The site on this phage tail assembly chaperone from Pseudomonas posed a mixed chemical problem. A binder had to satisfy the backbone groups of an exposed strand, cover nonpolar side chains and accommodate a cluster of acidic residues.

Target sequence: MEYYLDEKNGALFAYDDTDAAEKFAPKHLKPISGQRAKAIIEELNKPLPISMTVKERKWRDDELSSVMWLRERHRDQLEIEAPTSIDAEKFKELLLYMQALRDWPQSPDFPQIEHRPVAPSWIAEQTR

The starting design was an 80-residue minibinder: GSKELLELAKFLKESLKRHKKYAEENGSDVELAMATPEKEKDKVKGIYIYRAVLTKEEALEKFKKYIELFDEAIEILEKE

A model of the two together, with the target as the first chain:
Amino acid sequence: MEYYLDEKNGALFAYDDTDAAEKFAPKHLKPISGQRAKAIIEELNKPLPISMTVKERKWRDDELSSVMWLRERHRDQLEIEAPTSIDAEKFKELLLYMQALRDWPQSPDFPQIEHRPVAPSWIAEQTR
Amino acid sequence: GSKELLELAKFLKESLKRHKKYAEENGSDVELAMATPEKEKDKVKGIYIYRAVLTKEEALEKFKKYIELFDEAIEILEKE
């Protein structure tokens, strides 16, 4: 058995023998010992739930994305000198919320869900 | 040799079944270990093992596909 590791992403390739490895292994892979490969494979027996930090960063990214259209709409309306759908105070509240979201992963309270930045209540009432 | 590759394929097939059950029970956006045999013609070329963050639907599709591919690969390897 010949084992190769992609150090960029942690992927593992297993080949039956040296001839198979020479024919098929991508050239950028690093050969590793059978002992190290067995340790990696043994971890595959364990279910791997997403860590709380990974899940919470994804929530933050999704939340930023979900409110981005409000910022873009307001700026477009100002640029064409149209009446704005939300007032300047609401726009400031939106920008403060978005900044709190950007800062959330650096908070000492991260990734505790109960300490998330709180969205202004009027955001949920907005429709595209 | 082939014996070792066959033992690994059987181990990884069972690991995939366990991870599939985990994904069915625990919802979306789960980081999972994945494995697939790679074939060329009627020969098992090797096995590729990786981790991915996938939606529940994507994960279940890949588990079904990979378990079927391992069934085929095991059958080939048992004949060798």

All structures were predicted, and each binding outcome was computed from the modelled interface rather than measured.

At the start, the binder's second strand paired through I47 and I49 with the backbone of target A14 and L12, while its first helix lay against target I41, L44 and N45. Each mutant was made from the best design so far, called the reference, and compared with it. Replacements always refer to the binder.

## Mutant 1: E4K, D29A, L32M, A33G

The combination of E4K, D29A, L32M and A33G came out about level with the starting design in the prediction. Binder K4 rested against target M1 as the glutamate had, and positions 29 and 32 remained marginal to the interface. Without its methyl group, binder residue 33 only grazed target L44, and binder R51 lost its salt bridge to target E43, with little net effect. The starting design remained the reference.

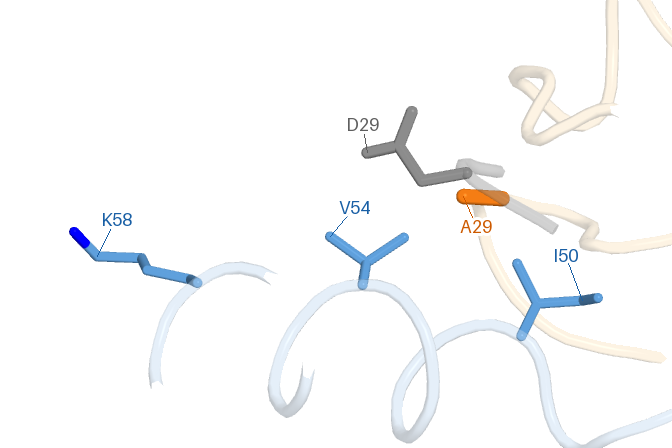
D29A is shown with target I50, V54 and K58, with the old side chain gray, the new one orange and target residues blue. Only one of the repeated predictions is pictured each time, with dashes for its possible hydrogen bonds; only those that persist from model to model count as bonds in the text.

## Mutant 2: K45R, Y48K

With K45R and Y48K, predicted binding was essentially unchanged, and neither was kept. Binder R45 added a backbone hydrogen bond to target D16 and salt bridges to target D17 and D19, but also approached the positively charged target K23. Binder K48 touched target F13 without covering A11 as tyrosine had. Gains and losses may have cancelled.

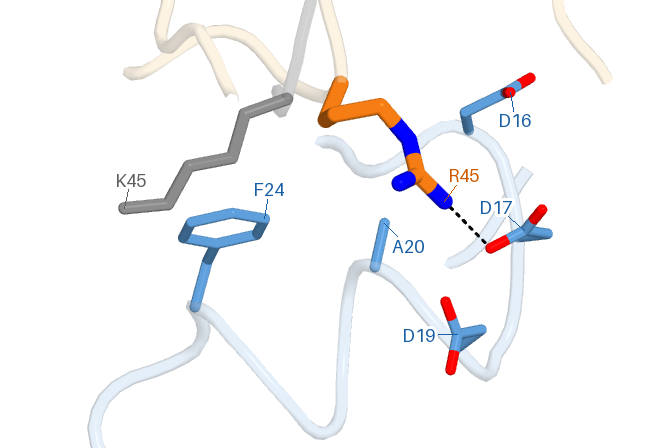
K45R is shown with target D16, D17, D19, A20 and F24.

## Mutant 3: F11L, Y48Q

The mutant carrying F11L and Y48Q was expected to be a weaker binder and was set aside. In the first helix, phenylalanine had lain against target I41 and N45, which the smaller leucine hardly reached. Binder Q48 held on to target F13 but lost A11. Reduced aromatic packing was a plausible cause, though neither replacement was tested alone.

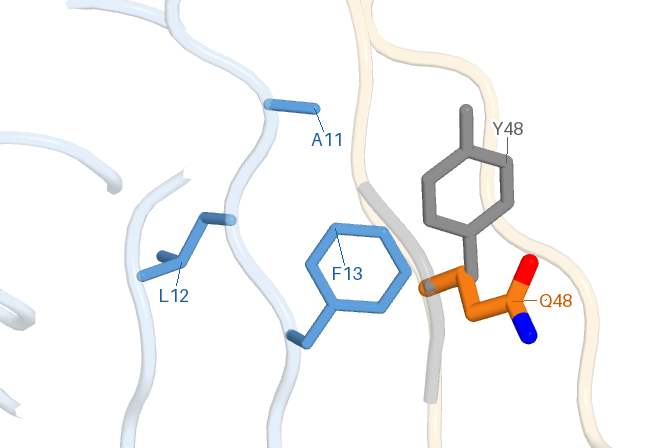
Y48Q appears beside target A11, L12 and F13.

## Mutant 4: E31N, A33G, E38I, E40D

Together, E31N, A33G, E38I and E40D came out ahead in the prediction and were carried into a new reference. All lay in the binder's first strand, where N31 and G33 now formed backbone hydrogen bonds with target L48 and L44, respectively. Binder I38 gave target Y15 a nonpolar partner, and binder D40 stayed against target F24.

Closer backbone pairing and added packing probably helped. A33G had made no such bond in mutant 1, so its behavior seemed to depend on its neighbors.

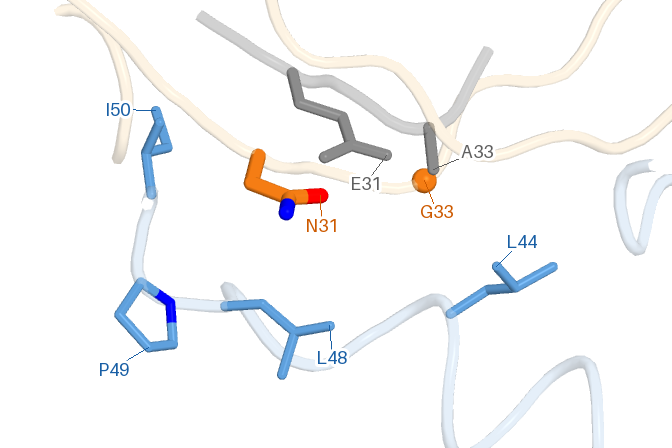
E31N and A33G are drawn with target L44, L48, P49 and I50.

## Mutant 5: L8G, N31L

L8G with N31L fell behind the new reference in the prediction. Binder L31 preserved the backbone bond to target L48 but no longer nestled against L48 and I50. Glycine at binder position 8 gave up light contacts, including target I41, and its flexibility may also have loosened the helix.

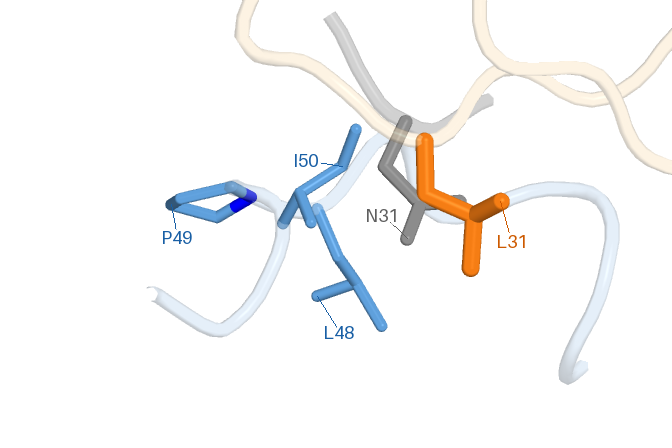
N31L is shown with target L48, P49 and I50.

## Mutant 6: H19L, V30W, G46M, R51V

Combining H19L, V30W, G46M and R51V gave a design expected to be a far weaker binder. It could not be placed reliably on the target, so its contacts were unknown. In the reference, binder H19 and R51 had hydrogen-bonded to the target backbone at E43, N45 and K46, which leucine and valine side chains cannot do. Added bulk at binder positions 30 and 46 may also have interfered.

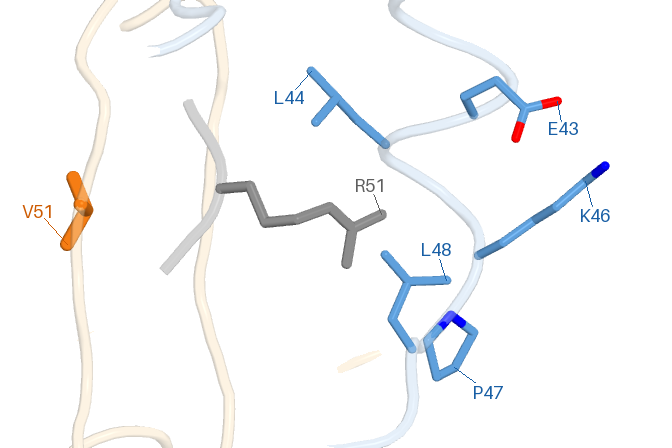
R51V is laid onto the reference pose beside target E43, L44, K46, P47 and L48.

## Mutant 7: D40V, I47D

The prediction put D40V with I47D far behind the reference. No trustworthy bound arrangement emerged here either. Binder D40 had touched target F24, and binder I47 had paired with the backbone of target A14. Aspartate is charged and forms strands poorly, so it may have disturbed that pairing, although D40V could have shared the blame.

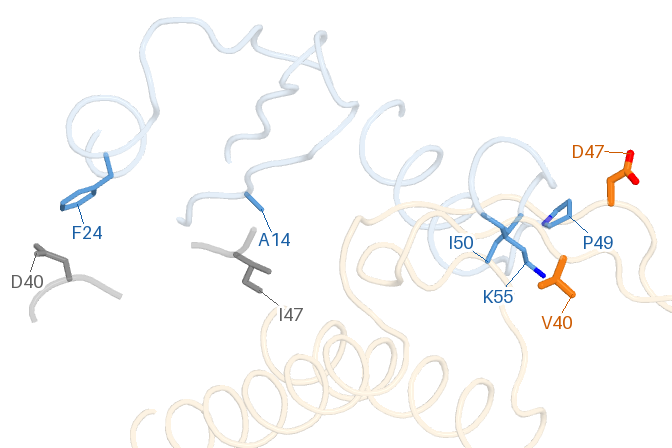
I47D and D40V are overlaid on the reference pose with target A14, F24, P49, I50 and K55.

## Mutant 8: F11L, I49K

Weaker binding was expected from F11L with I49K. Binder L11 again only brushed target I41. Binder K49 retained the strand pairing and gained a hydrogen bond to target N45, but gave up isoleucine's packing against target L12 and I41. A charged side chain seemed a poor match for this nonpolar patch, though its effect could not be separated from that of F11L.

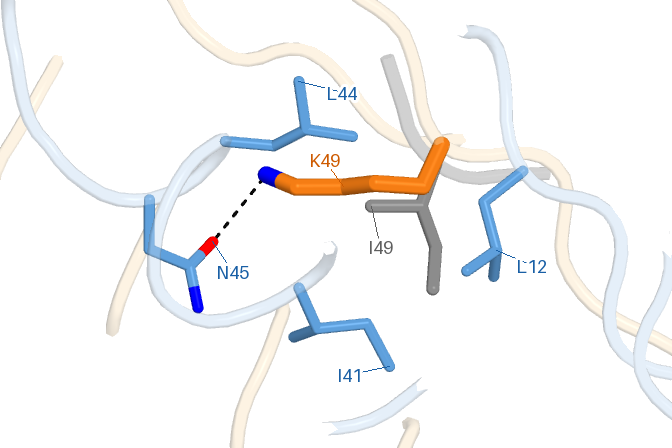
I49K appears among target L12, I41, L44 and N45.

## Mutant 9: N31R, Y48F

N31R and Y48F left predicted binding about the same and were not adopted. Binder F48 covered target A11 and F13 as tyrosine had, suggesting that the hydroxyl was dispensable. Binder R31 still leaned on target L48 but lost the backbone bond to it and the contact with target I50, at no evident net cost.

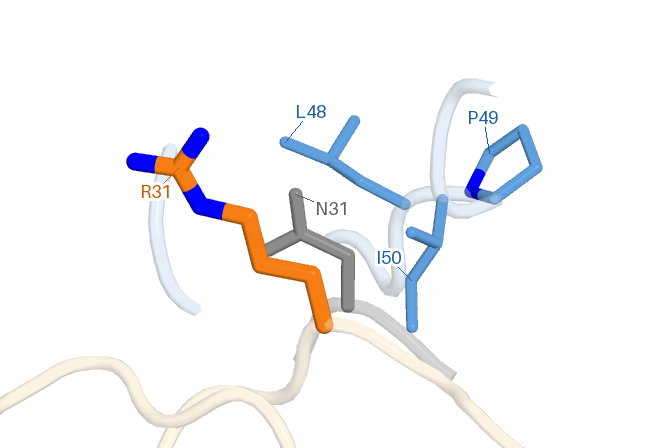
N31R is drawn beside target L48, P49 and I50.

## Mutant 10: H19N, K45R

The mutant with H19N and K45R was expected to be a stronger binder and became the reference. Binder H19 had bonded to the backbone of target N45, whereas asparagine bonded to that residue's side chain and to the backbone of target L44. Binder R45 kept lysine's contacts, adding a salt bridge to target D17 and packing against target A20.

An amide can both donate and accept hydrogen bonds, and arginine pairs well with carboxylates, so either replacement could have helped. K45R had brought no net gain alongside Y48K in mutant 2.

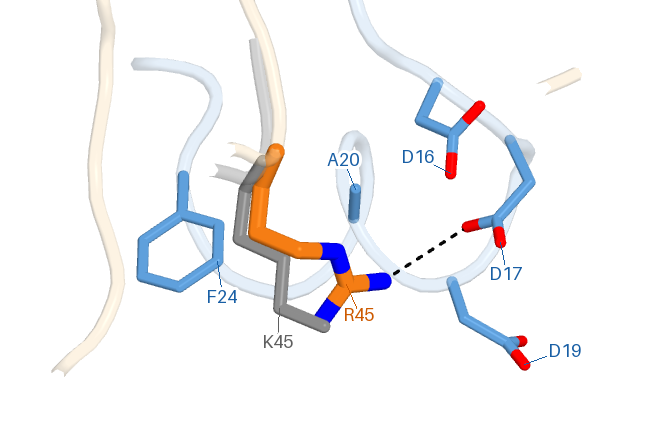
K45R appears with target D16, D17, D19, A20 and F24.

## Mutant 11: R18I, R51K

R18I plus R51K came out behind in the prediction. Binder I18 could not reproduce arginine's hydrogen bond to target N45. Binder R51 had bonded to the backbone of target E43 and K46 and rested on target L48, while lysine merely skimmed E43. Some first-strand contacts also disappeared. Since lysine preserved the charge, the contacts at position 51 appeared to depend on shape and hydrogen-bond geometry.

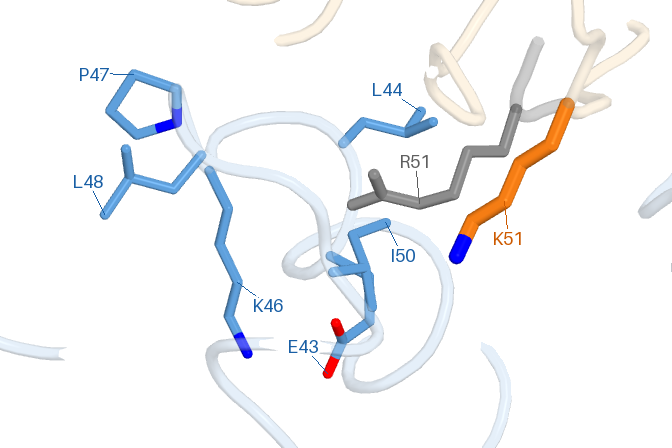
R51K is shown with target E43, L44, K46, P47, L48 and I50.

## Mutant 12: L5E, Y22N, D40A, Y48T

With L5E, Y22N, D40A and Y48T, the design was expected to bind far more weakly. Binder E5 brought a negative charge close to target D16, probably causing repulsion. Binder N22 lost the ring contact with target P47, binder A40 lost a salt bridge to target K23, and binder T48 no longer covered target A11. These costs may have accumulated.

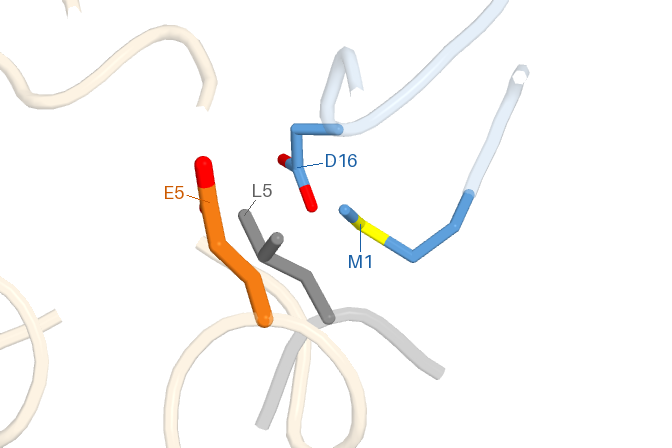
L5E is drawn next to target M1 and D16.

## Mutant 13: L12W, R45Q, R51H, V53I

L12W, R45Q, R51H and V53I together roughly tied with the reference in the prediction, so the reference stood. Binder Q45 lost the salt bridge to target D17, perhaps offset by the larger binder W12 settling against target I41 and N45. Binder H51 still hydrogen-bonded to the target backbone, now at L44 and K46, and binder I53 touched target I50 and V54 as valine had.

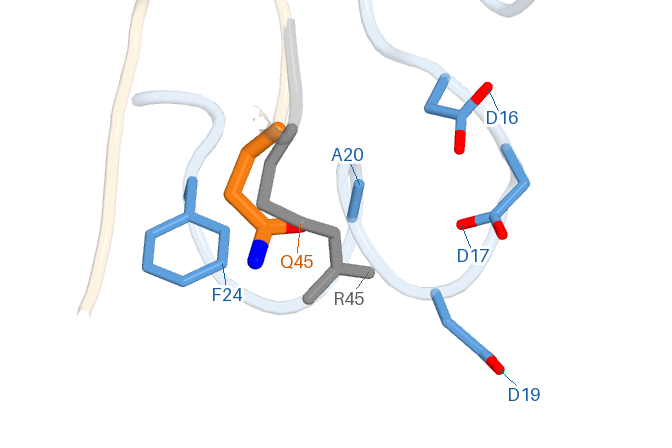
R45Q is shown beside target D16, D17, D19, A20 and F24.

## Mutant 14: L8M, I49R

The pair L8M and I49R came out far behind in the prediction. Binder M8 extended its packing to target M1 and Y3, while binder R49 kept the strand pairing but lost target I41. These modest changes did not explain so large a drop. The cost of burying a charge among nonpolar residues might, and would agree with mutant 8.

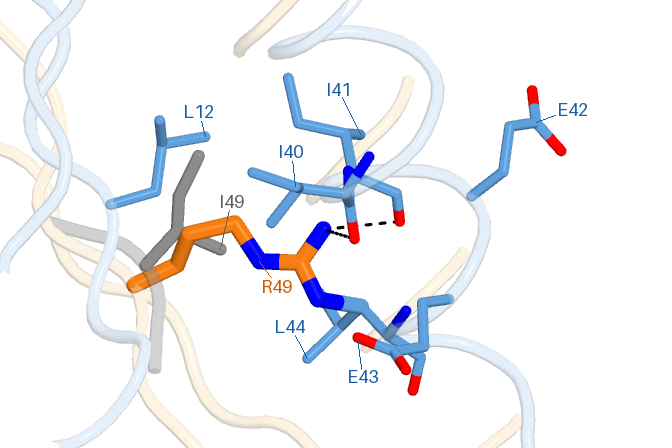
I49R is drawn with target L12 and the stretch from I40 to L44.

## Mutant 15: S2G, L12I, I47M, R51Q

S2G, L12I, I47M and R51Q were expected to yield a weaker binder. Binder positions 2 and 12 had made only faint contacts, and binder M47 preserved the pairing with target A14. The clearest change was at binder Q51, which touched target L44 but lacked arginine's bonds to the target backbone and its packing against L48. That loss was a plausible, though unisolated, cause.

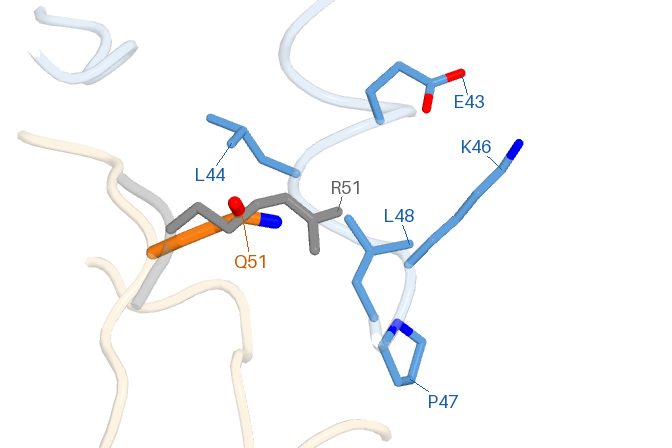
R51Q appears with target E43, L44, K46, P47 and L48.

## Mutant 16: R18V, I49V

Predicted binding hardly moved with R18V and I49V, and neither was retained. Binder V18 touched target N45 in place of hydrogen-bonding to it. Binder V49 stayed paired and packed with target L12 but fell short of target I41 and L44. Losing that packing was apparently tolerable, which supported charge as the difficulty with lysine and arginine at this position.

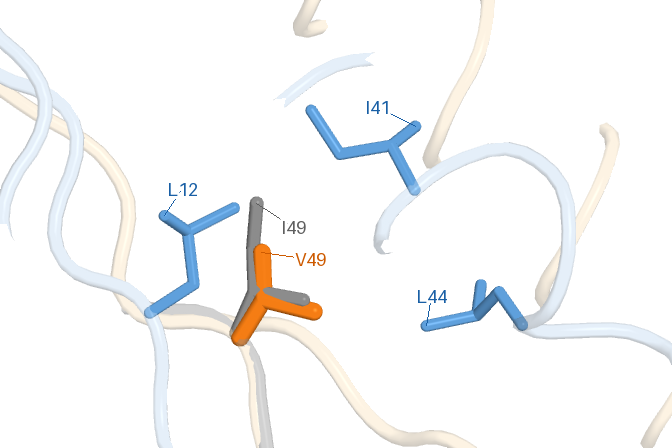
I49V is shown among target L12, I41 and L44.

## Mutant 17: L12Q, F70H

L12Q with F70H came out ahead in the prediction, and both passed into the reference. Leucine at binder position 12 had only grazed target I41 and L44, whereas glutamine hydrogen-bonded to target N45. Binder S15 and N19 also gained contacts with that asparagine. Position 70, in the binder's second helix, had no consistent target contact before or after. L12Q thus offered the more direct explanation, though an indirect effect of F70H remained possible.

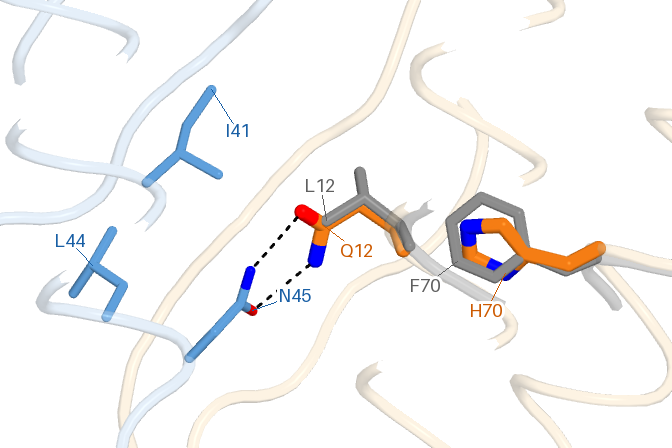
L12Q and F70H are drawn with target I41, L44 and N45.

## Mutant 18: Y50E, E68A

The mutant bearing Y50E and E68A was expected to bind about as well as the reference and did not replace it. Binder E50 sat against target A11, which Y50 had scarcely reached, while binder Y48 lost that contact, perhaps an even exchange. Binder position 68 made no lasting contact in either form.

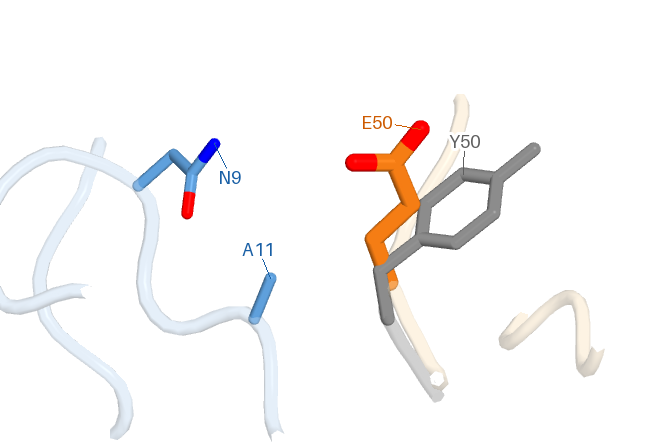
Y50E is shown beside target N9 and A11.

## What the predictions favored

The best design overall was mutant 17: GSKELLELAKFQKESLKRNKKYAEENGSDVNLGMATPIKDKDKVRGIYIYRAVLTKEEALEKFKKYIELHDEAIEILEKE

It carried L12Q, H19N, E31N, A33G, E38I, E40D, K45R and F70H. Its interface was modelled with confidence, and it was expected to be a far stronger binder than the starting design.

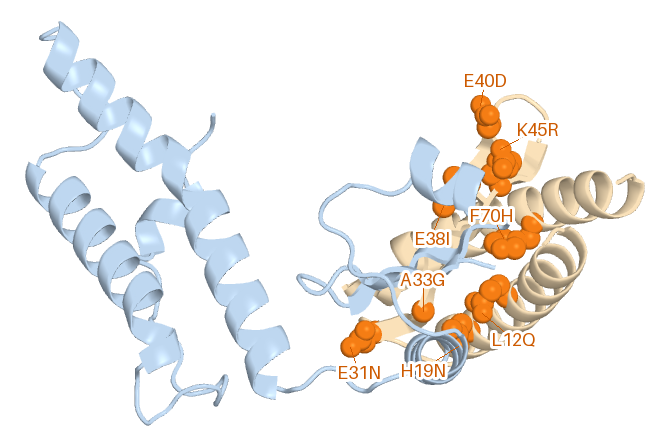
The whole final complex shows the target in pale blue and the binder in pale orange, with side chains that differ from the start as orange spheres.

Because replacements always came in groups, the preferences at single positions were inferences. The predictions favored a binder strand paired through positions 45, 47 and 49 with the backbone of target D16, A14 and L12. Along it, they favored arginine at 45 beside the target's aspartates, a strand-forming isoleucine at 47, and nonpolar isoleucine or valine at 49. Either tyrosine or phenylalanine at binder position 48 covered target A11 and F13. Binder position 51 was best served by a side chain that bonded to the target backbone around K46, as arginine and histidine did.

In the binder's first helix, the favored pattern was amides at 12 and 19 around target N45, flanked by aromatic rings at 11 and 22 against target I41 and P47. In its first strand, it was N31 alongside target L48, nonpolar I38 against target Y15 and acidic D40 near target K23.

The features to avoid, judging from mutants that fell behind in the prediction, were charge at binder positions 47 or 49, an acid at 5 beside target D16, glycine at 8, loss of the ring at 11, and side chains at 51 that let go of the target backbone.